# Swapping side chains on a minibinder for a bacterial cytoskeletal protein

The target is a polymer-forming cytoskeletal protein from bacteria.

Target sequence: MIHENSQTVIGKTVTIKGEIQGSEPLIIEGTVEGRIQIDTSVMIRDSGLVKADLDAGTLNIAGGVIGNISVKEKVEIVNGGYVVGDIRAPRVVINDGASVKGHIEMEVDPEKAAARRQQNGHATSASAAAPDEQKKPGSLGGLLGRKP

Starting minibinder: QSKKSSKKVRYRFSEVEVNKDGPGSFTLIDPDGNLIQKVDGDMNISELNKLFEKMRKELERKAEEALLEEKKKQ

Predicted starting complex, target first:
Amino acid sequence: MIHENSQTVIGKTVTIKGEIQGSEPLIIEGTVEGRIQIDTSVMIRDSGLVKADLDAGTLNIAGGVIGNISVKEKVEIVNGGYVVGDIRAPRVVINDGASVKGHIEMEVDPEKAAARRQQNGHATSASAAAPDEQKKPGSLGGLLGRKP
Amino acid sequence: QSKKSSKKVRYRFSEVEVNKDGPGSFTLIDPDGNLIQKVDGDMNISELNKLFEKMRKELERKAEEALLEEKKKQ
């Protein structure tokens, strides 16, 4: 079974007061008040307004958010987007033309950081503590013998 | 699952105010609650994003160090 691109769109004329939970990508073009818990991505379009506590995997904000944001990977506020409230995420990007007012907490789980290092695992880094010569811009063959 | 001593490492940007056309302002606080930097409107968006990326890299490094310290205590 192939995985499908399933997503939920809350249209511009829709107002939801309550709780939204799920694992499908969520696109918000309307108004949501209350609480949002989406394991994957949430995108708030320029017409969208969220007055809620928002938990997501990733979050892209082109509209408005008033409330507390807790995101597992990345929050990006793009041109025209604004946030009033608290943001908690390991990575935050504020694009030109965006606005933020409140608190930002950038946090990471140490175990996730260690796993990321393991992924960088060039074995030579274990012995990279012996810096004889730092800058060797010359890539001299040394034994060329002759040169054009 | 977080019952193991996962000391989350976090930096806090308090009283952040970034306007679409204006400079950003905030107070940057380290994981121990100490003030690192105070910016009151002299930082533009490009500089702020560079600071965010710098802090993210520092956060990852500090989290790694914290994990290593926990292993040494065991």

Every structure and binding outcome here comes from prediction, and none has been measured.

## Step 1: E15→V, E17→Q and E64→K

These swaps are predicted to weaken binding, so the starting sequence remains the working design. The binder's E15 makes a backbone hydrogen bond with target G102, E17 grazes target V100, and E64 forms a salt bridge with target R117. The variant cannot be placed reliably on the target, but lysine at 64 would plausibly turn an attraction into a repulsion.

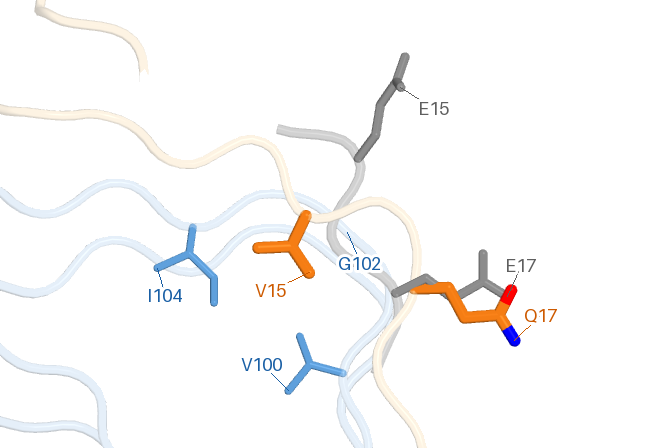
E15→V and E17→Q beside target V100, G102 and I104, with old side chains in gray, new ones in orange and target residues in blue. Here and below, any dashes link polar atoms that lie close in one sampled model; the description keeps to bonds found in a majority of the models.

## Step 2: E15→K, L59→H and E64→N

This variant ranks lower than the working design and has no dependable bound model. On the binder's helix, L59 rests against target M106, E107 and V108. A more polar histidine may suit that largely greasy patch poorly, while asparagine at 64 lacks the charge to pair with target R117.

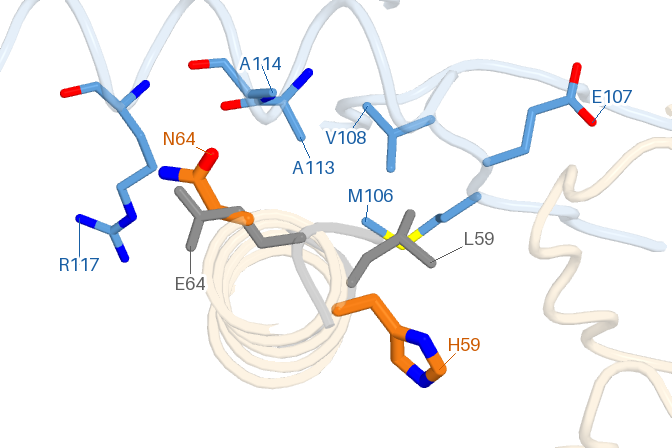
L59→H and E64→N overlaid on the earlier pose, near target M106, V108 and R117.

## Step 3: K7→N, K8→M and F52→Y

The set is expected to reduce affinity and is dropped. Both binder lysines only skim the target, whereas F52 nestles against target V92, I94 and M106. Tyrosine would bring a hydroxyl into that hydrophobic cluster, a possible cost, although the variant's placement is too uncertain to show it.

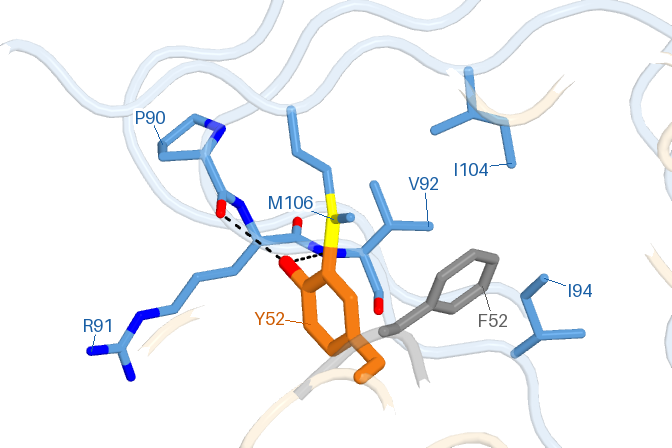
F52→Y among target V92, I94, I104 and M106.

## Step 4: R12→S, L48→P and A63→E

Together these are predicted to destabilize the complex, and no clear binding arrangement emerges. In the working design, R12 lies against target E105, A63 against target P110, and L48 just reaches target I94. Proline lacks the backbone hydrogen that a helix relies on, so L48→P could damage the binder's own fold.

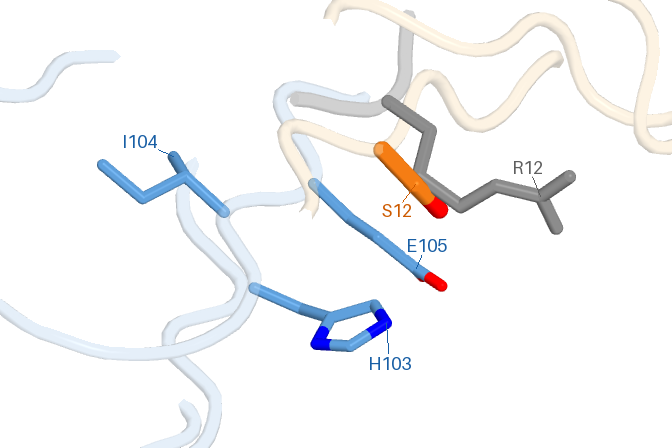
R12→S overlaid on the earlier pose, beside target H103, I104 and E105.

## Step 5: F13→Y, V16→N and E64→L

The result ranks lower, leaving the working design unchanged. The binder's F13 covers target I104 and M106, and V16 covers target V100 and I104. Both become more polar, while leucine at 64 cannot form the salt bridge to target R117. Any of these could hurt, and there is no trustworthy model of the new contacts.

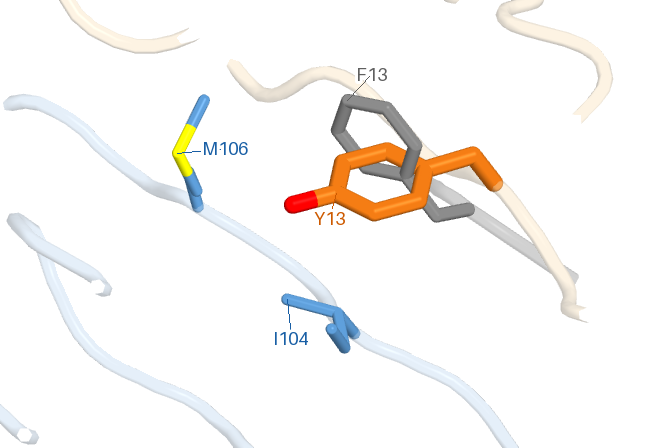
F13→Y next to target I104 and M106.

## Step 6: K8→M, M55→V and K62→R

This combination is predicted to strengthen binding greatly, and it becomes the working design. Where the binder's K8 only brushed the surface, M8 lies along target E107, V108 and D109. V55 keeps the old contact with target M106, and position 62 still has no steady partner. Elsewhere, binder R10 settles against target E105, while E15 loses its backbone bond to target G102.

Methionine's flexible, nonpolar chain offers the most visible explanation, but the swap is not isolated. It also appeared in step 3, where different companions gave a lower rank.

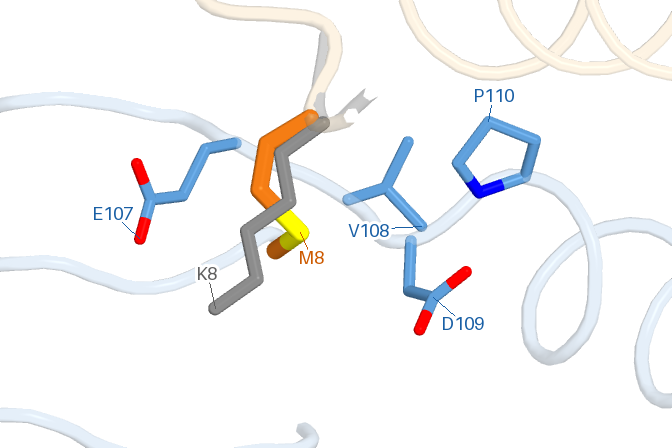
K8→M by target E107, V108, D109 and P110, with the old binder overlaid on the new pose.

## Step 7: V18→I, F52→Y and L67→A

These swaps are expected to reduce affinity and are set aside. The binder's I18 preserves valine's contacts with target I94 and V100, and A67 meets target P110. Y52, however, only grazes target V92 and M106, where phenylalanine sat snugly and also reached I94. Binder I45 and A63 lose contacts too, suggesting a helix that is less well seated.

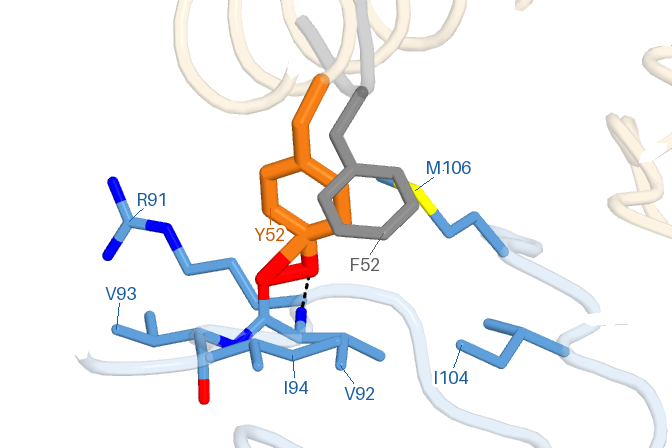
F52→Y with target V92, I94, I104 and M106 around it.

## Step 8: K20→I, L48→Y and R56→L

The variant ranks far lower, with no reliable placement. In the working design, K20 touches target G97 and has a backbone hydrogen bond involving target S99, while R56 sits close to the like-charged target R91. Leucine removes that repulsion, but any benefit seems outweighed, perhaps by an altered loop at 20 or a bulky ring at 48.

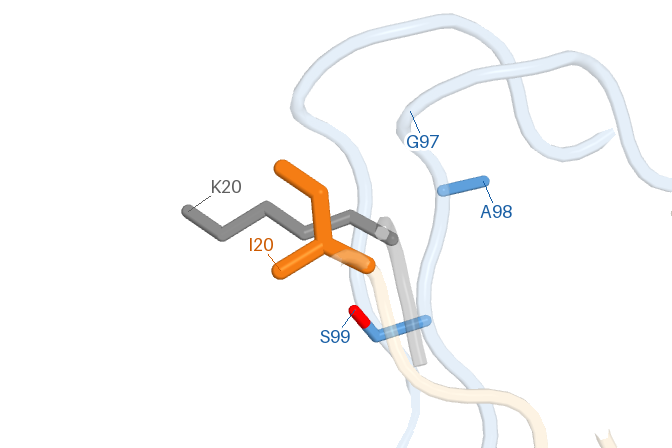
K20→I overlaid on the earlier pose, near target G97, A98 and S99.

## Step 9: V18→I, E58→D and A66→I

This set is expected to enhance affinity, and all three swaps carry forward. The binder's I18 keeps its contact with target I94 and now presses against target V100 as well as bonding to its backbone. I66 rests on target P110, which alanine scarcely reached. Position 58 has no lasting target contact either way. Larger hydrophobic side chains probably fill spare room, though V18→I was not enough to lift step 7.

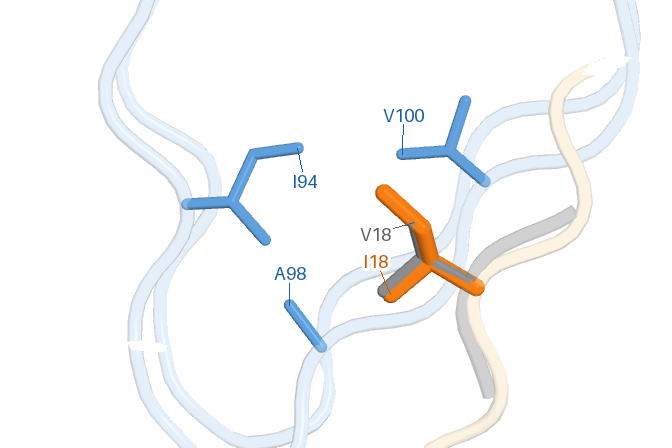
V18→I beside target I94, A98 and V100.

## Step 10: R12→Y, R56→P and L59→M

These changes are predicted to destabilize the complex severely and are discarded. The binder's Y12 adds target H103 to its contact with E105, P56 still touches target R91, and M59 trades target V108 for P90. The binder also shifts position. A proline inside the helix is a likely culprit, since extra contacts may not repay a distorted backbone.

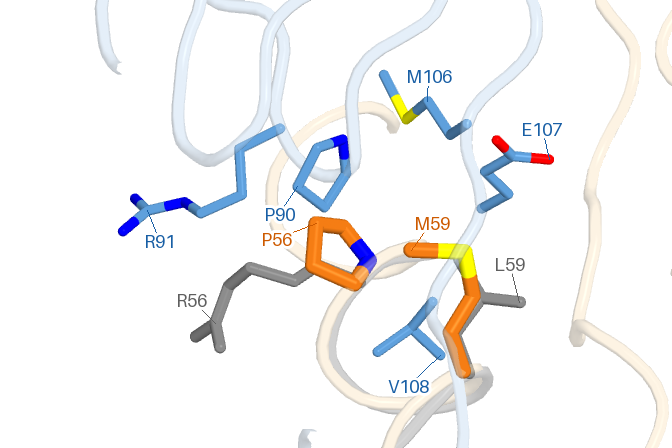
L59→M and R56→P near target P90, R91, M106 and V108, with the old binder overlaid on the new pose.

## Step 11: E15→H, R56→F and L67→A

This variant ranks higher and takes over as the working design. The binder's F56 replaces a positive charge beside target R91 with a ring that spans target P90, R91 and V108. H15 keeps a backbone hydrogen bond with target H103 and now leans on that residue too. A67 retains target P110 and A114 but gives up E111.

Leucine and proline also removed the charge at 56, in sets that fared badly. If this position drives the gain, the ring's fit probably matters alongside charge relief.

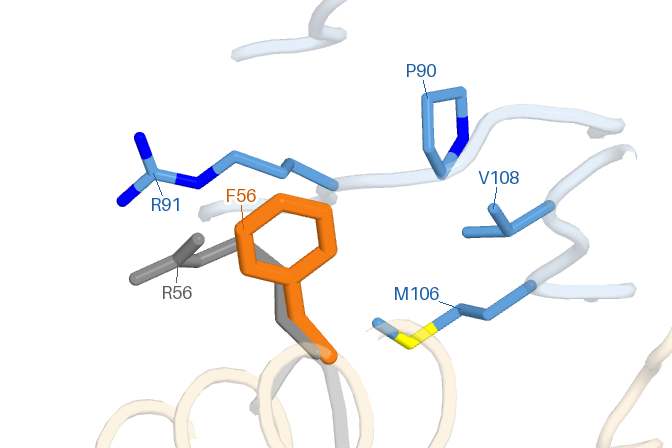
R56→F among target P90, R91, M106 and V108, with the old binder overlaid on the new pose.

## Step 12: S2→N, S14→E and F52→Y

The trio is predicted to weaken binding sharply and is not kept. Binder position 2 has no steady target contact, E14 gains one with target H103, and neighboring H15 stops leaning on that histidine. Y52 still touches target V92, I94 and M106. These modest changes do not explain so large a drop, though burying a hydroxyl could carry a hidden cost.

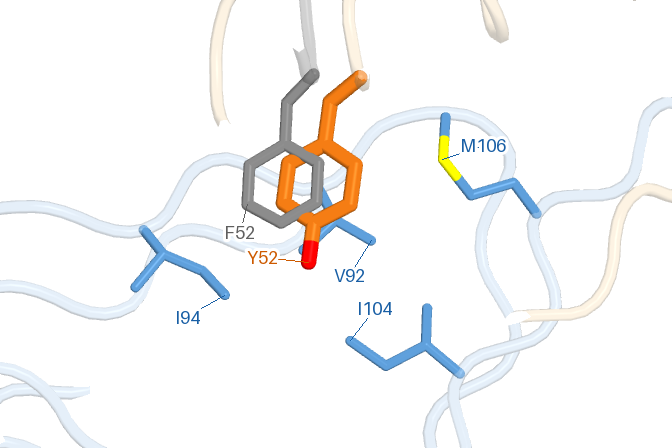
F52→Y against target V92, I94, I104 and M106.

## Step 13: H15→D, L48→F and F52→Y

Against the working design, this ranks far lower. The binder's D15 holds only the backbone bond with target H103, and F48 gains contact with target I94. Y52 leaves I94 and hydrogen bonds to the backbone of target V92. Meanwhile the binder shifts, with F13 losing target M106 and I18 losing its packing against target V100. The new hydrogen bond may come at the price of hydrophobic fit.

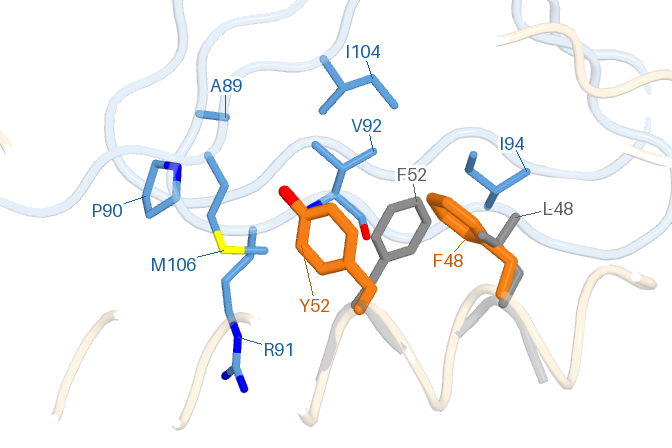
F52→Y and L48→F near target R91, V92, I94 and M106, with the old binder overlaid on the new pose.

## Step 14: L51→M, F52→Y and E60→R

A large reduction in affinity is expected, and the variant finds no convincing bound position. In the working design, L51 barely reaches target L144, but E60 forms a salt bridge with target R116. Arginine at 60 would set two positive charges together, possibly compounding the cost of a hydroxyl at 52.

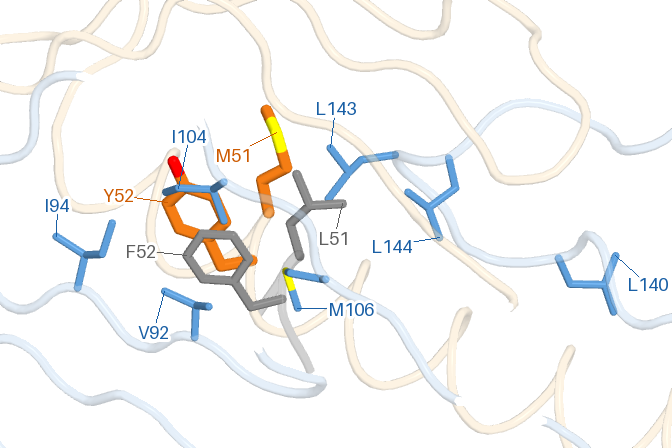
F52→Y and L51→M with target V92, I94, M106, L143 and L144.

## Step 15: M8→I, H15→G and F56→W

These swaps are predicted to weaken binding, so the working design stands. The binder's I8 keeps methionine's partners, but G15 has no side chain to lay against target H103. W56 touches target P90 and R91 while missing V108. Salt bridges from binder E17 to target K101 and from binder E60 to target R116 also disappear. The larger ring may simply fit less well.

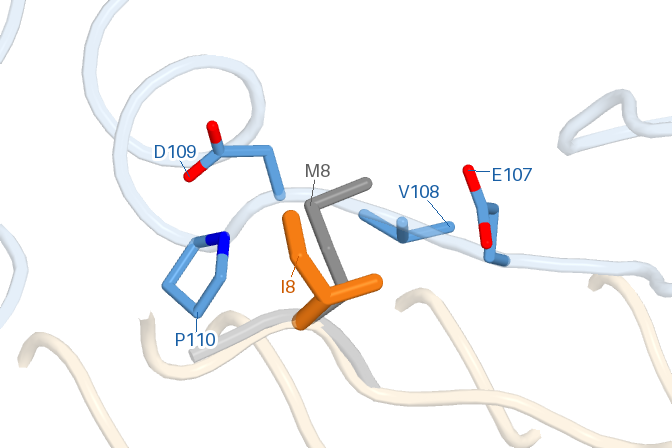
M8→I by target E107, V108, D109 and P110, with the old binder overlaid on the new pose.

## Step 16: F52→Y, F56→Y and R61→L

This set is predicted to destabilize the complex markedly and is left behind. The binder moves, with Y52 losing target V92 and Y56 losing target V108. Position 61 makes no stable target contact before or after. Each ring gains a hydroxyl and loses a valine partner, which suggests that these sites prefer a wholly nonpolar ring.

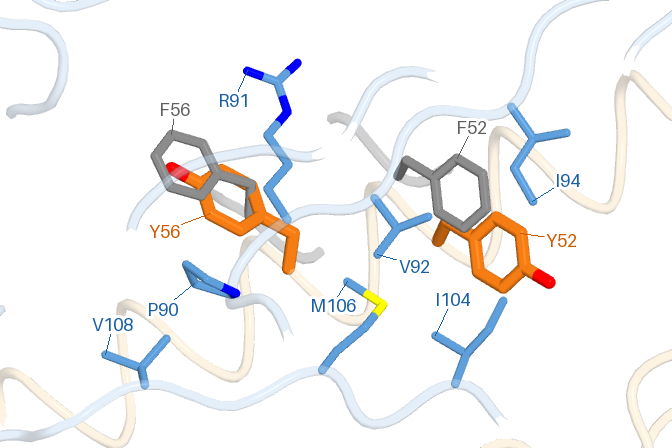
F52→Y and F56→Y among target P90, R91, V92, I94, M106 and V108.

## Step 17: Y11→I, D30→I and E64→D

The variant ranks far below the working design. The binder's I11 preserves the backbone bond with target M106, position 30 has no regular target partner, and D64 gains a salt bridge with target R117. Yet binder H15, V16 and E17 lose packing against target H103, G102 and K101, respectively. The swapped residues' own contacts do not explain the loss, so the effect may pass through the binder's fold.

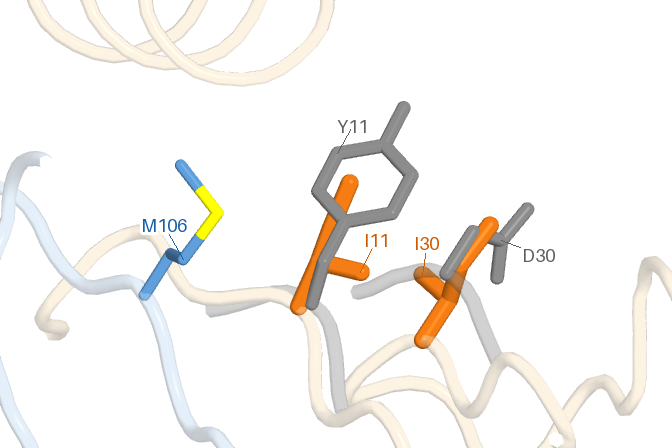
Y11→I and D30→I with target M106, the old binder overlaid on the new pose.

## Step 18: K7→I, F13→L and R61→F

Binding is predicted to weaken substantially, and none of these swaps is kept. Binder positions 7 and 61 have little or no target contact in either form. L13 maintains its backbone bond and packing with target I104 but no longer reaches M106, and binder H15 lets go of target H103. Leucine may be too small to bridge the surface that phenylalanine covers.

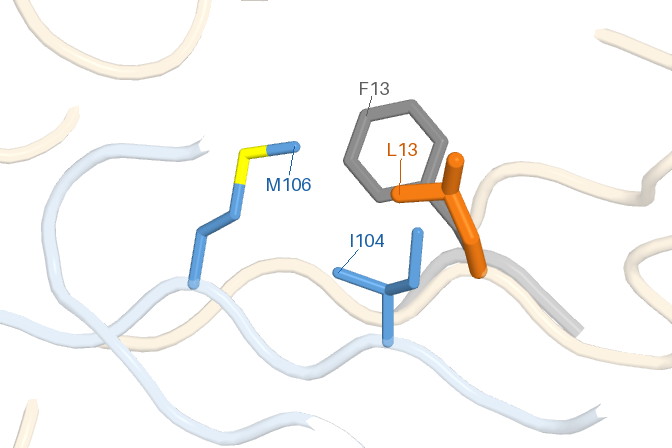
F13→L beside target I104 and M106.

## Step 19: L35→F, V55→F and E64→R

This combination is expected to reduce affinity greatly and is rejected. Binder position 35 has no consistent target contact, and F55 touches target M106 just as valine did. R64 now crowds target R117, placing like charges together where glutamate made only glancing contact. That repulsion may contribute, along with the lost salt bridge between binder E17 and target K101.

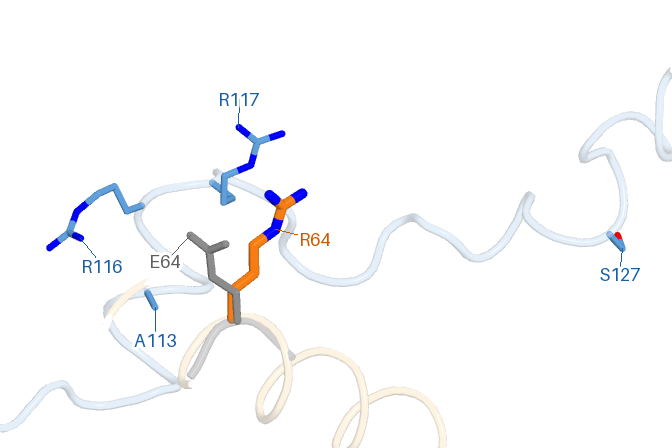
E64→R near target A113, R116, R117 and S127.

## The resulting design

The best design is the working design from step 11, which ranks far higher than the start and has a confidently predicted interface. It carries K8→M, E15→H, V18→I, M55→V, R56→F, E58→D, K62→R, A66→I and L67→A.

Final sequence: QSKKSSKMVRYRFSHVEINKDGPGSFTLIDPDGNLIQKVDGDMNISELNKLFEKVFKDLERRAEEIALEEKKKQ

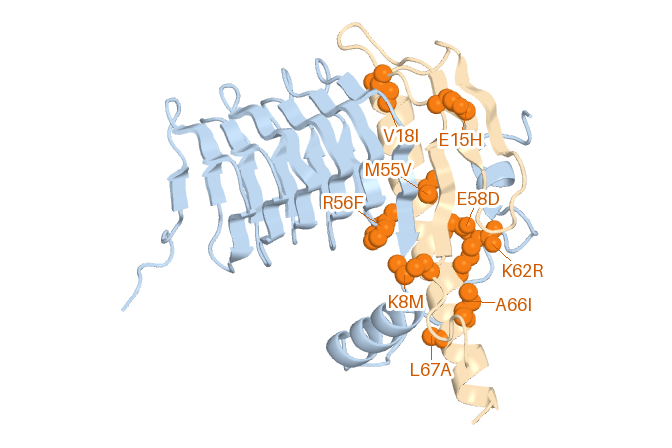
The whole final complex, with the target in pale blue, the binder in pale orange and side chains that differ from the start as orange spheres.

## What this target wants from a binder

The predictions favor a binder that pairs its backbone with the target's stretch from V100 to V108, using binder positions 9, 11, 13, 16 and 18. Because swaps always came in groups, individual side-chain preferences are inferences. Along this stretch, the favored binder has F13, V16 and I18 covering the hydrophobic target residues I94, V100, I104 and M106. Binder M8 adds packing around target V108, and H15 adds it at target H103.

On the binder's helix, the predictions favor nonpolar side chains: I45 near target I94, F52 across target V92, I94 and M106, and F56 across target P90, R91 and V108. Binder V55 and L59 help cover target M106, while A63, I66 and A67 gather around target P110. Complementary charges complete the interface, pairing binder R10 with target E105 and E107, and binder E17, E53 and E60 with target K101, R91 and R116, respectively.

The most consistent warning is tyrosine at binder position 52, since every variant carrying it ranks lower. The predictions also argue against proline within the helix, positive charges facing the target's arginines, and replacing F13 or F56, even with a close chemical relative.